The target is the multifunctional methyltransferase subunit TRM112-like protein from Schistosoma.

Target sequence: MGFCENVGQLNLLGALFVVSRLLLHLQCGHSKLLGLRTRFEDQYFRRNNFICWLAVRMKLFLHNILTSRVLKSVKVGYPLKLKANTLKVSTVDYDPASVARLIPKVEWSVVKSVADEIGEEYIPCLPEEVPVNYSENEEFLKLAHRALLEVDVMEGVLVCPETGREFTISNGIPNMLVNEGE

Starting nanobody, numbered sequentially along the chain: QVQLQESGGGLVQAGGSLTLSCAVSGLIDSIYILGWFRQAPGKEREFVAAINTRTGSTYYTDSVKGRFTISRDNAKNTVFLQMNSLKPEDTAVYYCAASEWIPLDGKMLERYFDYWGQGTQVTVSS

Modelled complex:
Amino acid sequence: MGFCENVGQLNLLGALFVVSRLLLHLQCGHSKLLGLRTRFEDQYFRRNNFICWLAVRMKLFLHNILTSRVLKSVKVGYPLKLKANTLKVSTVDYDPASVARLIPKVEWSVVKSVADEIGEEYIPCLPEEVPVNYSENEEFLKLAHRALLEVDVMEGVLVCPETGREFTISNGIPNMLVNEGE
Amino acid sequence: QVQLQESGGGLVQAGGSLTLSCAVSGLIDSIYILGWFRQAPGKEREFVAAINTRTGSTYYTDSVKGRFTISRDNAKNTVFLQMNSLKPEDTAVYYCAASEWIPLDGKMLERYFDYWGQGTQVTVSS
Repeated sequence: MGFCENVGQLNLLGALFVVSRLLLHLQCGHSKLLGLRTRFEDQYFRRNNFICWLAVRMKLFLHNILTSRVLKSVKVGYPLKLKANTLKVSTVDYDPASVARLIPKVEWSVVKSVADEIGEEYIPCLPEEVPVNYSENEEFLKLAHRALLEVDVMEGVLVCPETGREFTISNGIPNMLVNEGE
Repeated sequence: QVQLQESGGGLVQAGGSLTLSCAVSGLIDSIYILGWFRQAPGKEREFVAAINTRTGSTYYTDSVKGRFTISRDNAKNTVFLQMNSLKPEDTAVYYCAASEWIPLDGKMLERYFDYWGQGTQVTVSS
């Protein structure tokens, strides 16, 4: 079943909704092949081992959860320094309930810092803190949706804060694979 | 989704001036970079100039800095390339191009551009 340009050409049948759900499953299965480690021992990113690394896009939410703990010598590896060279802004369907469920998983100060570096021309100024009753705050959820999901880093570098090891982002996909012994 | 139509090319003597225009239509809200590339005979297409539709920032390849100026009209549906002090080396087919990508370092690579015009010939004689 397909979901990216090459995977989307795999014999897709049925309704658009079936294709969308399959793409989500395949996206989650490919993080292991890119060397991706998160600040969570999230089984979703570790145990869903389908092969579709092309579906993992370097959004600010992904930046917010990634670590360089793929490197043997790294203890914390968070946050990664993001050197964004090229962005793409795209519309993602807004689902306030889904955005609200992401907020507890987010280190807000990190996304605020990155958003400020990118600039208000692309990401409206974010509040310093997540507001009380954020799940009922439509204005905040729309800001979070824009910042976390609608800005892709297409070209750039992720840098380990402990070792300075650089990991390339190409065509929106982070490659955090390492050599043996690293 | 986005259509680009160039005009304004032609023959001009070295030292002369020429203005290229590009009419931009369609779903332009997703376009962050508008620009010009050129291709001389036997060469690869190269970046000339670009403008960021949100910031108004402009970018130029080194060989045209100080001679070429990119701008947009107030209706934001036409992009211009004012070419002054033209040289025989500026002879090329000039293409208008549009990108949904935002190169933050100002390096305007051809692969970033999703939409292209048909091109207009500029010939600079000695």

All the structures and binding outcomes here are computed predictions, and none is a measurement.

## Candidate 1: L104E and Y112W

Mutating CDR3 with L104E and Y112W gives a large predicted loss. In the parent, the starting nanobody, Leu104 lies against target strand residues Ala84, Asn85 and Leu87, and its backbone hydrogen-bonds to that of Asn85. Binder Tyr112 rests on target Thr86 and Glu155. The candidate has no reliable pose, so I can only infer that a charge suits the nonpolar patch poorly, or that tryptophan is too bulky.

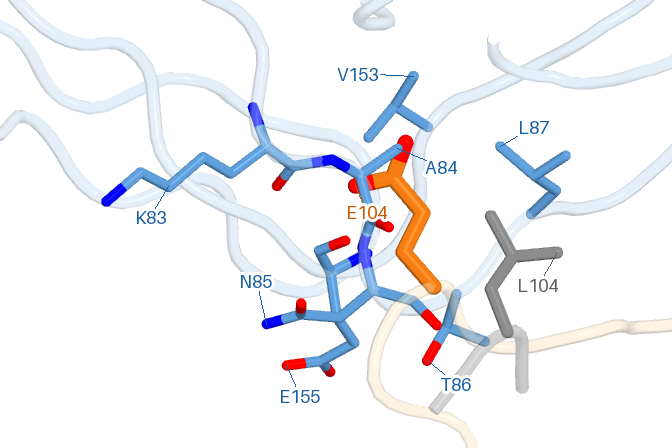
L104E overlaid on the parent's pose near target Ala84, Asn85 and Leu87, with the old side chain gray, the new one orange and target residues blue. Each close-up shows one of several predicted models, with close polar atoms joined by dashes; the description keeps to bonds found in a majority of the models.

## Candidate 2: Y32H and N52R

With Y32H in CDR1 and N52R in CDR2, predicted binding is sharply reduced. The parent's Tyr32 touches target Val89 and Tyr122, and its Asn52 hydrogen-bonds to that same Tyr122. Both mutations therefore alter the surroundings of one target ring, which may explain why the model cannot settle on a complex.

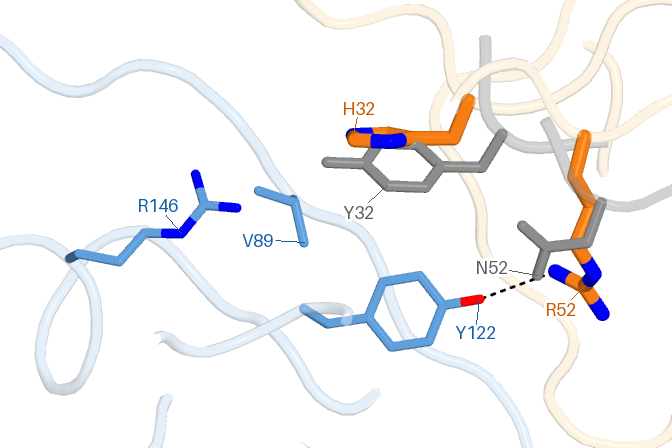
Y32H and N52R with target Val89, Tyr122 and Arg146.

## Candidate 3: L109P and F113Y

The predicted effect of L109P and F113Y, both in CDR3, is strongly negative. Neither original residue keeps a steady hold on the target, so direct contacts don't explain the uncertain pose that results. Proline restricts the backbone and might distort the loop.

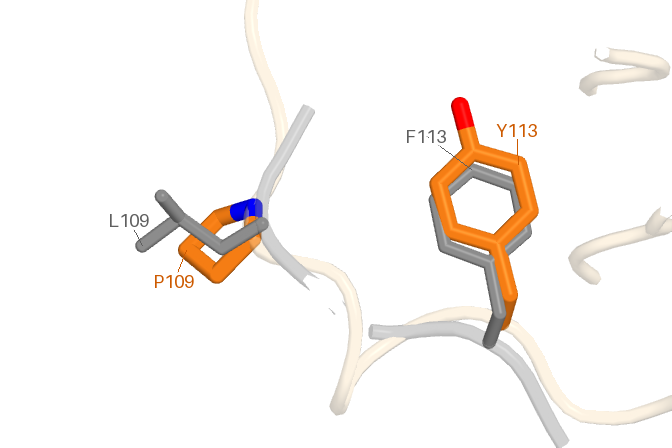
L109P and F113Y, with no target residue close enough to draw.

## Candidate 4: I102D and Y112L

Pairing I102D with Y112L in CDR3 brings a large predicted loss. The parent's Ile102 makes a backbone hydrogen bond with target Leu87, while its side chain nestles against Leu87 and Tyr122. No dependable pose emerges. Aspartate would be costly to bury there, and leucine at binder position 112 also removes the ring that covered target Thr86 and Glu155.

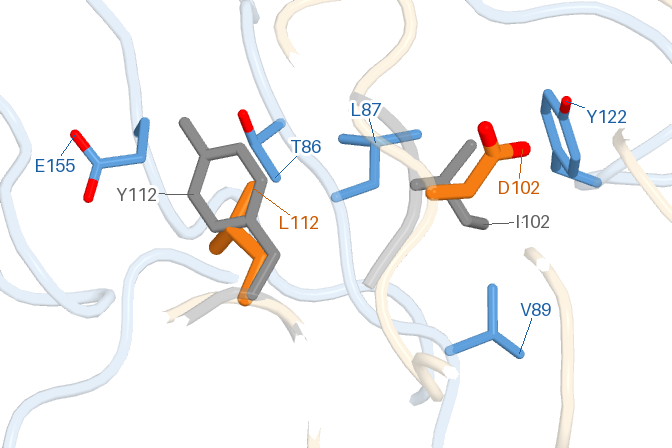
I102D and Y112L overlaid on the parent's pose, with target Thr86, Leu87, Tyr122 and Glu155.

## Candidate 5: W101Y and I102Q

For the CDR3 neighbors W101Y and I102Q, predicted binding is greatly reduced. The parent's Trp101 lies over target Thr86 and Met154, and the candidate cannot be placed with confidence. Tyrosine at least stays aromatic, whereas glutamine brings a polar amide to the greasy site at target Leu87. I suspect the latter, though the pair can't be separated.

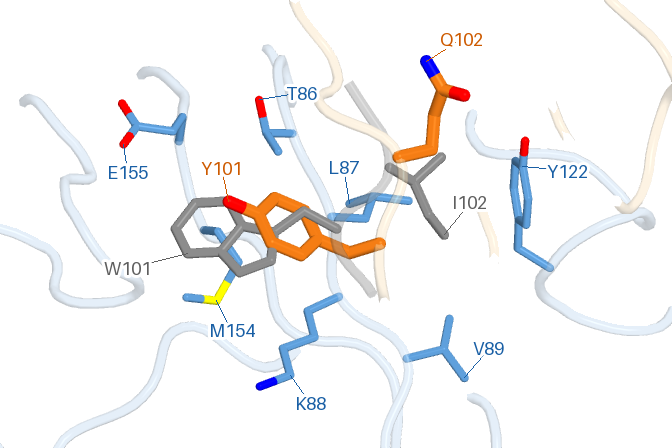
W101Y and I102Q overlaid on the parent's pose, with target Thr86, Leu87, Tyr122 and Met154.

## Candidate 6: Y32K and I102D

Y32K in CDR1 plus I102D in CDR3 has a strongly negative predicted effect. Both original side chains lean on target Tyr122, and both replacements are charged. The binding mode becomes uncertain, plausibly because charges would give up water here without an obvious partner to compensate.

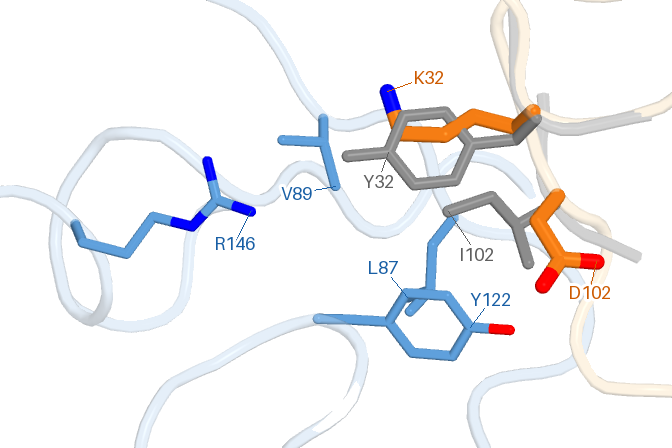
Y32K and I102D overlaid on the parent's pose, with target Leu87, Val89, Tyr122 and Arg146.

## Candidate 7: Y32Q and L104M

A large predicted loss follows from Y32Q in CDR1 and L104M in CDR3, and no convincing complex is found. Glutamine lacks the flat ring that met target Val89 and Tyr122. Methionine stays hydrophobic but is more flexible than leucine, so it could also fit less snugly beside target Ala84 and Leu87.

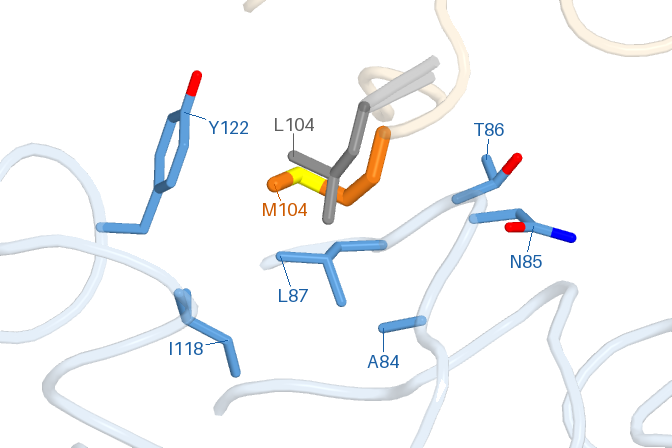
L104M overlaid on the parent's pose, with target Ala84, Asn85, Leu87 and Tyr122.

## Candidate 8: P103T and R111H

Predicted binding is essentially unchanged by P103T and R111H in CDR3, so the parent stays. Binder Pro103 only grazes target Asn85 and Thr86, whereas threonine settles against Thr86, and binder Asp105 now meets Asn85. Meanwhile, His111 loses the salt bridge that Arg111 made with target Glu155. Either the changes offset each other or that bridge contributes little.

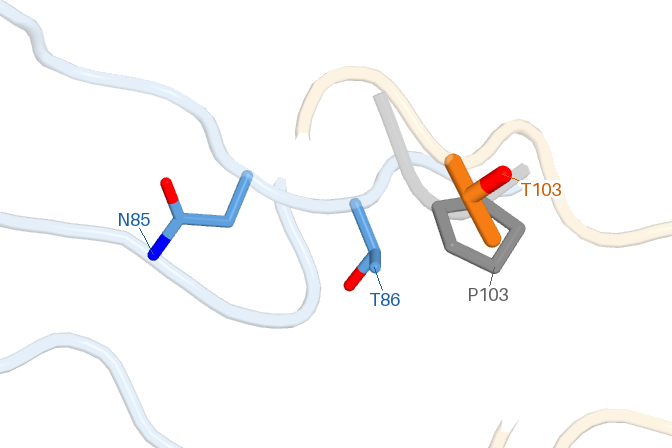
P103T with target Asn85 and Thr86.

## Candidate 9: Y32V and Y112A

Combining Y32V in CDR1 with Y112A in CDR3 leaves predicted binding heavily reduced. Two broad rings give way to short side chains, and the model loses confidence in the pose. Valine probably cannot span target Val89 and Tyr122, and alanine offers little to target Thr86 and Glu155.

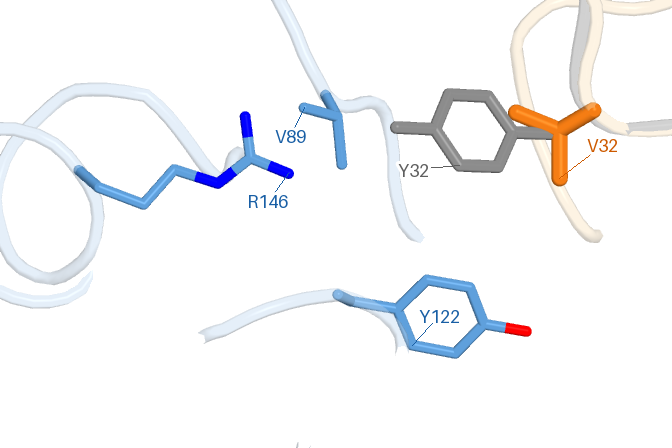
Y32V overlaid on the parent's pose, with target Val89, Tyr122 and Arg146.

## Candidate 10: I102V and P103S

I102V and P103S in CDR3 produce a predicted loss, plain but not drastic. Binder Val102 keeps the backbone bond to target Leu87 and still touches Tyr122, but its side chain no longer packs against Leu87. Binder Ser103, like the proline, just brushes target Asn85 and Thr86. The missing carbon at 102 is a reasonable explanation, although losing proline could also loosen the loop.

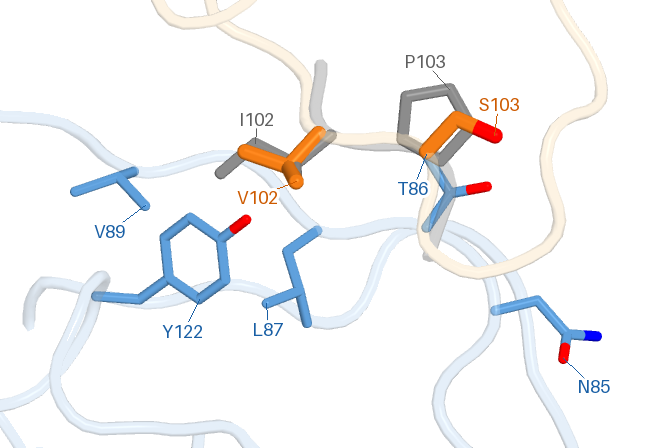
I102V and P103S with target Asn85, Thr86, Leu87 and Tyr122.

## Candidate 11: T55Y and I102T

The model gives T55Y in CDR2 and I102T in CDR3 a large predicted loss, without a trustworthy pose. The parent's Thr55 sits against target loop residue Glu121, where tyrosine may be crowded. At binder position 102, threonine keeps isoleucine's branching but is shorter and more polar, probably a poor match for target Leu87.

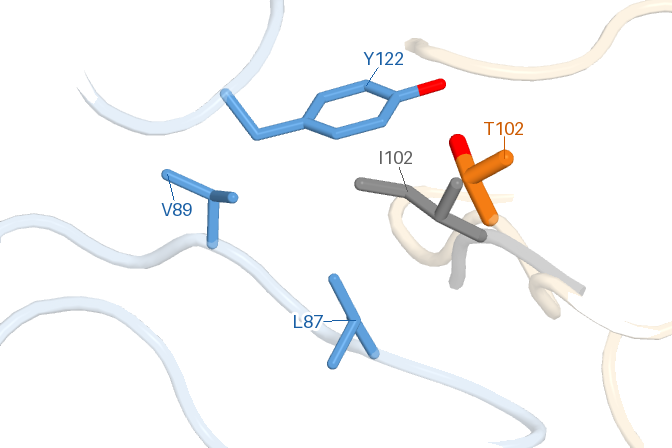
I102T overlaid on the parent's pose, with target Leu87, Val89 and Tyr122.

## Candidate 12: N52H and W101E

With N52H in CDR2 and W101E in CDR3, predicted binding is improved, and this candidate becomes the parent. Binder His52 preserves the hydrogen bond to target Tyr122. Binder Glu101 still touches target Thr86 and Met154 and adds a hydrogen bond to Thr86, despite sitting near the like charge of Glu155. Binder Glu100 also now packs against its salt-bridge partner, target Lys88. Neither mutation can take sole credit, but position 101 evidently doesn't need a ring.

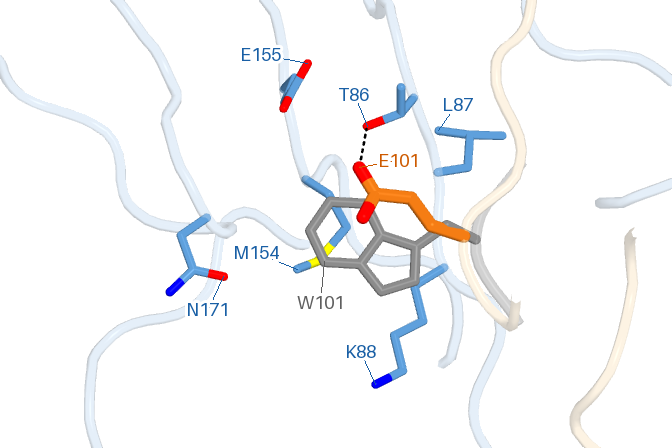
W101E with target Thr86, Lys88, Met154 and Glu155.

## Candidate 13: Y32L and Y112T

Against the new parent, Y32L in CDR1 and Y112T in CDR3 have a strongly negative predicted effect. Tyr32 was contacting target Val89 and Tyr122, and Tyr112 target Thr86, but the candidate's placement is unreliable. Leucine is hydrophobic and fairly large, so ring shape may matter at 32, unless the shortening at 112 accounts for the result.

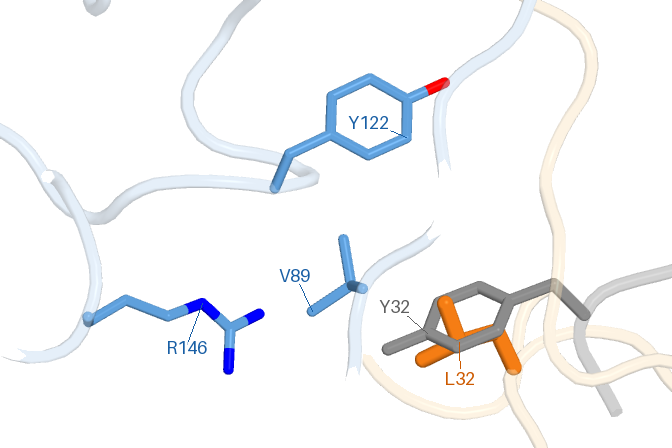
Y32L with target Val89, Tyr122 and Arg146.

## Candidate 14: D105N and D114V

D105N and D114V in CDR3 yield a predicted gain, and both are carried forward. Binder Asn105 skims target Asn85 just as aspartate did, and position 114 has no stable target contact before or after. Binder Glu101 actually loses its hydrogen bond and packing with target Thr86. The contacts don't explain the gain, though removing two negative charges might help near an acidic target surface.

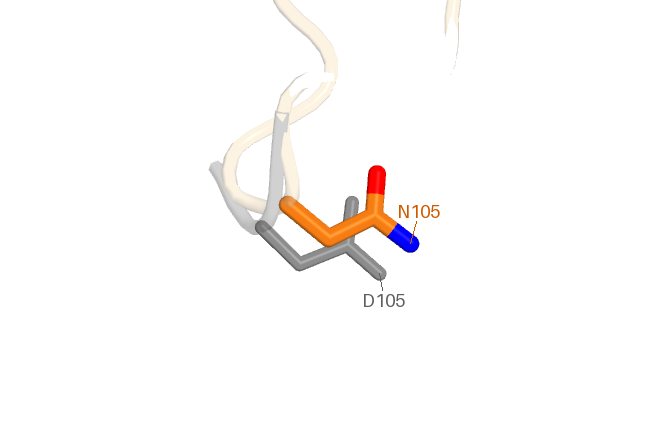
D105N, with no target residue close enough to draw.

## Candidate 15: S57N and R111K

S57N in CDR2 and R111K in CDR3 leave predicted binding about the same, and neither is kept. Binder position 57 still makes no lasting contact, while Lys111 retains the salt bridge to target Glu155, as its positive charge would suggest. Small shifts elsewhere may cancel out: binder Glu101 regains target Thr86 and binder Leu104 reaches Tyr122, but binder Tyr112 slips off Thr86.

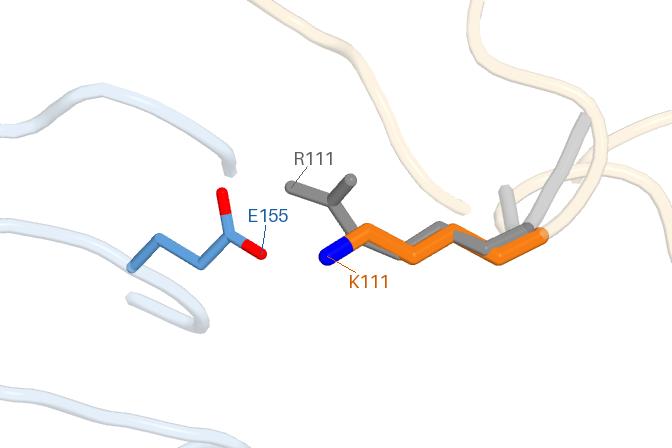
R111K with target Glu155.

## Candidate 16: I28T and E101I

The predicted effect of I28T in CDR1 and E101I in CDR3 is positive, making this the next parent. Binder position 28 has no steady target contact in either form. The parent's Glu101 was packing only against target Met154, whereas Ile101 reaches Thr86, Lys88 and Met154. Isoleucine can cover the nonpolar parts of those side chains without bringing a charge toward target Glu155. That is the likelier source of the gain, though it isn't tested alone.

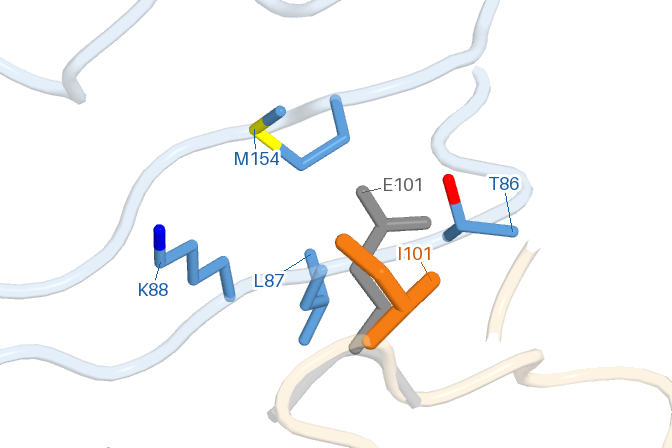
E101I with target Thr86, Lys88 and Met154.

## Candidate 17: I102L and R111K

Making I102L and R111K in CDR3 causes a large predicted loss, and the parent is retained. Without a credible pose, neither the grip on target Leu87 and Tyr122 nor the bridge to Glu155 can be confirmed. R111K was tolerated in candidate 15, on an earlier parent, so suspicion falls on I102L. Leucine matches isoleucine in size but branches differently, which suggests that this site is selective for shape.

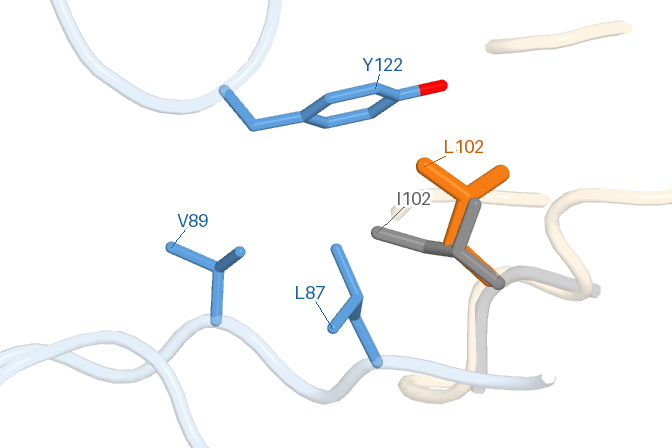
I102L with target Leu87, Val89 and Tyr122.

## What the predictions favor

The best design is candidate 16, carrying I28T, N52H, W101I, D105N and D114V relative to the start. Its predicted binding is greatly improved, and its interface is modelled with confidence.

Final sequence: QVQLQESGGGLVQAGGSLTLSCAVSGLTDSIYILGWFRQAPGKEREFVAAIHTRTGSTYYTDSVKGRFTISRDNAKNTVFLQMNSLKPEDTAVYYCAASEIIPLNGKMLERYFVYWGQGTQVTVSS

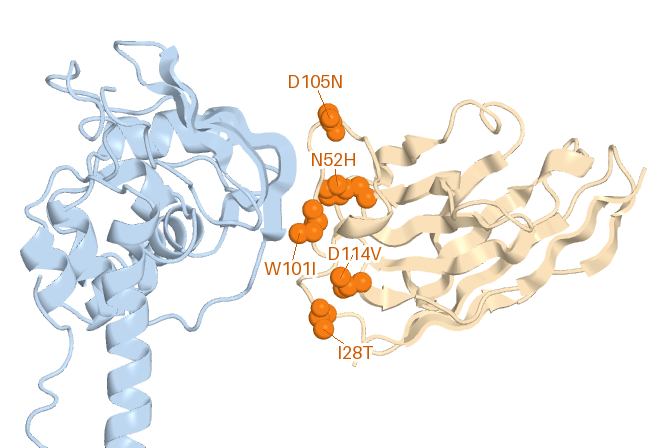
The final complex, with the target pale blue, the binder pale orange and side chains that differ from the start as orange spheres.

The predictions favor a CDR3 that runs along the target strand, with binder Ile102 and Leu104 making backbone hydrogen bonds to target Leu87 and Asn85. Both present branched hydrophobic side chains to target Leu87 and Tyr122. Binder position 101 is more permissive, and the best design uses isoleucine to cover target Thr86, Lys88 and Met154.

Target Tyr122 also draws in the other loops. Binder His52 hydrogen-bonds to it and packs against it, while binder Tyr32 spans it and Val89 and hydrogen-bonds to target Arg146. Nearby, the compact binder Thr55 rests on target Glu121. Binder Tyr112 supplies another ring and hydroxyl, covering target Thr86 and hydrogen-bonding to Glu155.

Complementary charges complete the interface: binder Glu100 pairs with target Lys88, and binder Arg111 with target Glu155, though that second bridge appears replaceable.

The changes to avoid are polar, shorter or differently branched side chains at binder position 102, replacements for either tyrosine or for Leu104, and possibly proline at 109. All of these were tried alongside other mutations, so the warnings are firmest for Ile102, Tyr32 and Tyr112, where many different pairings gave predicted losses.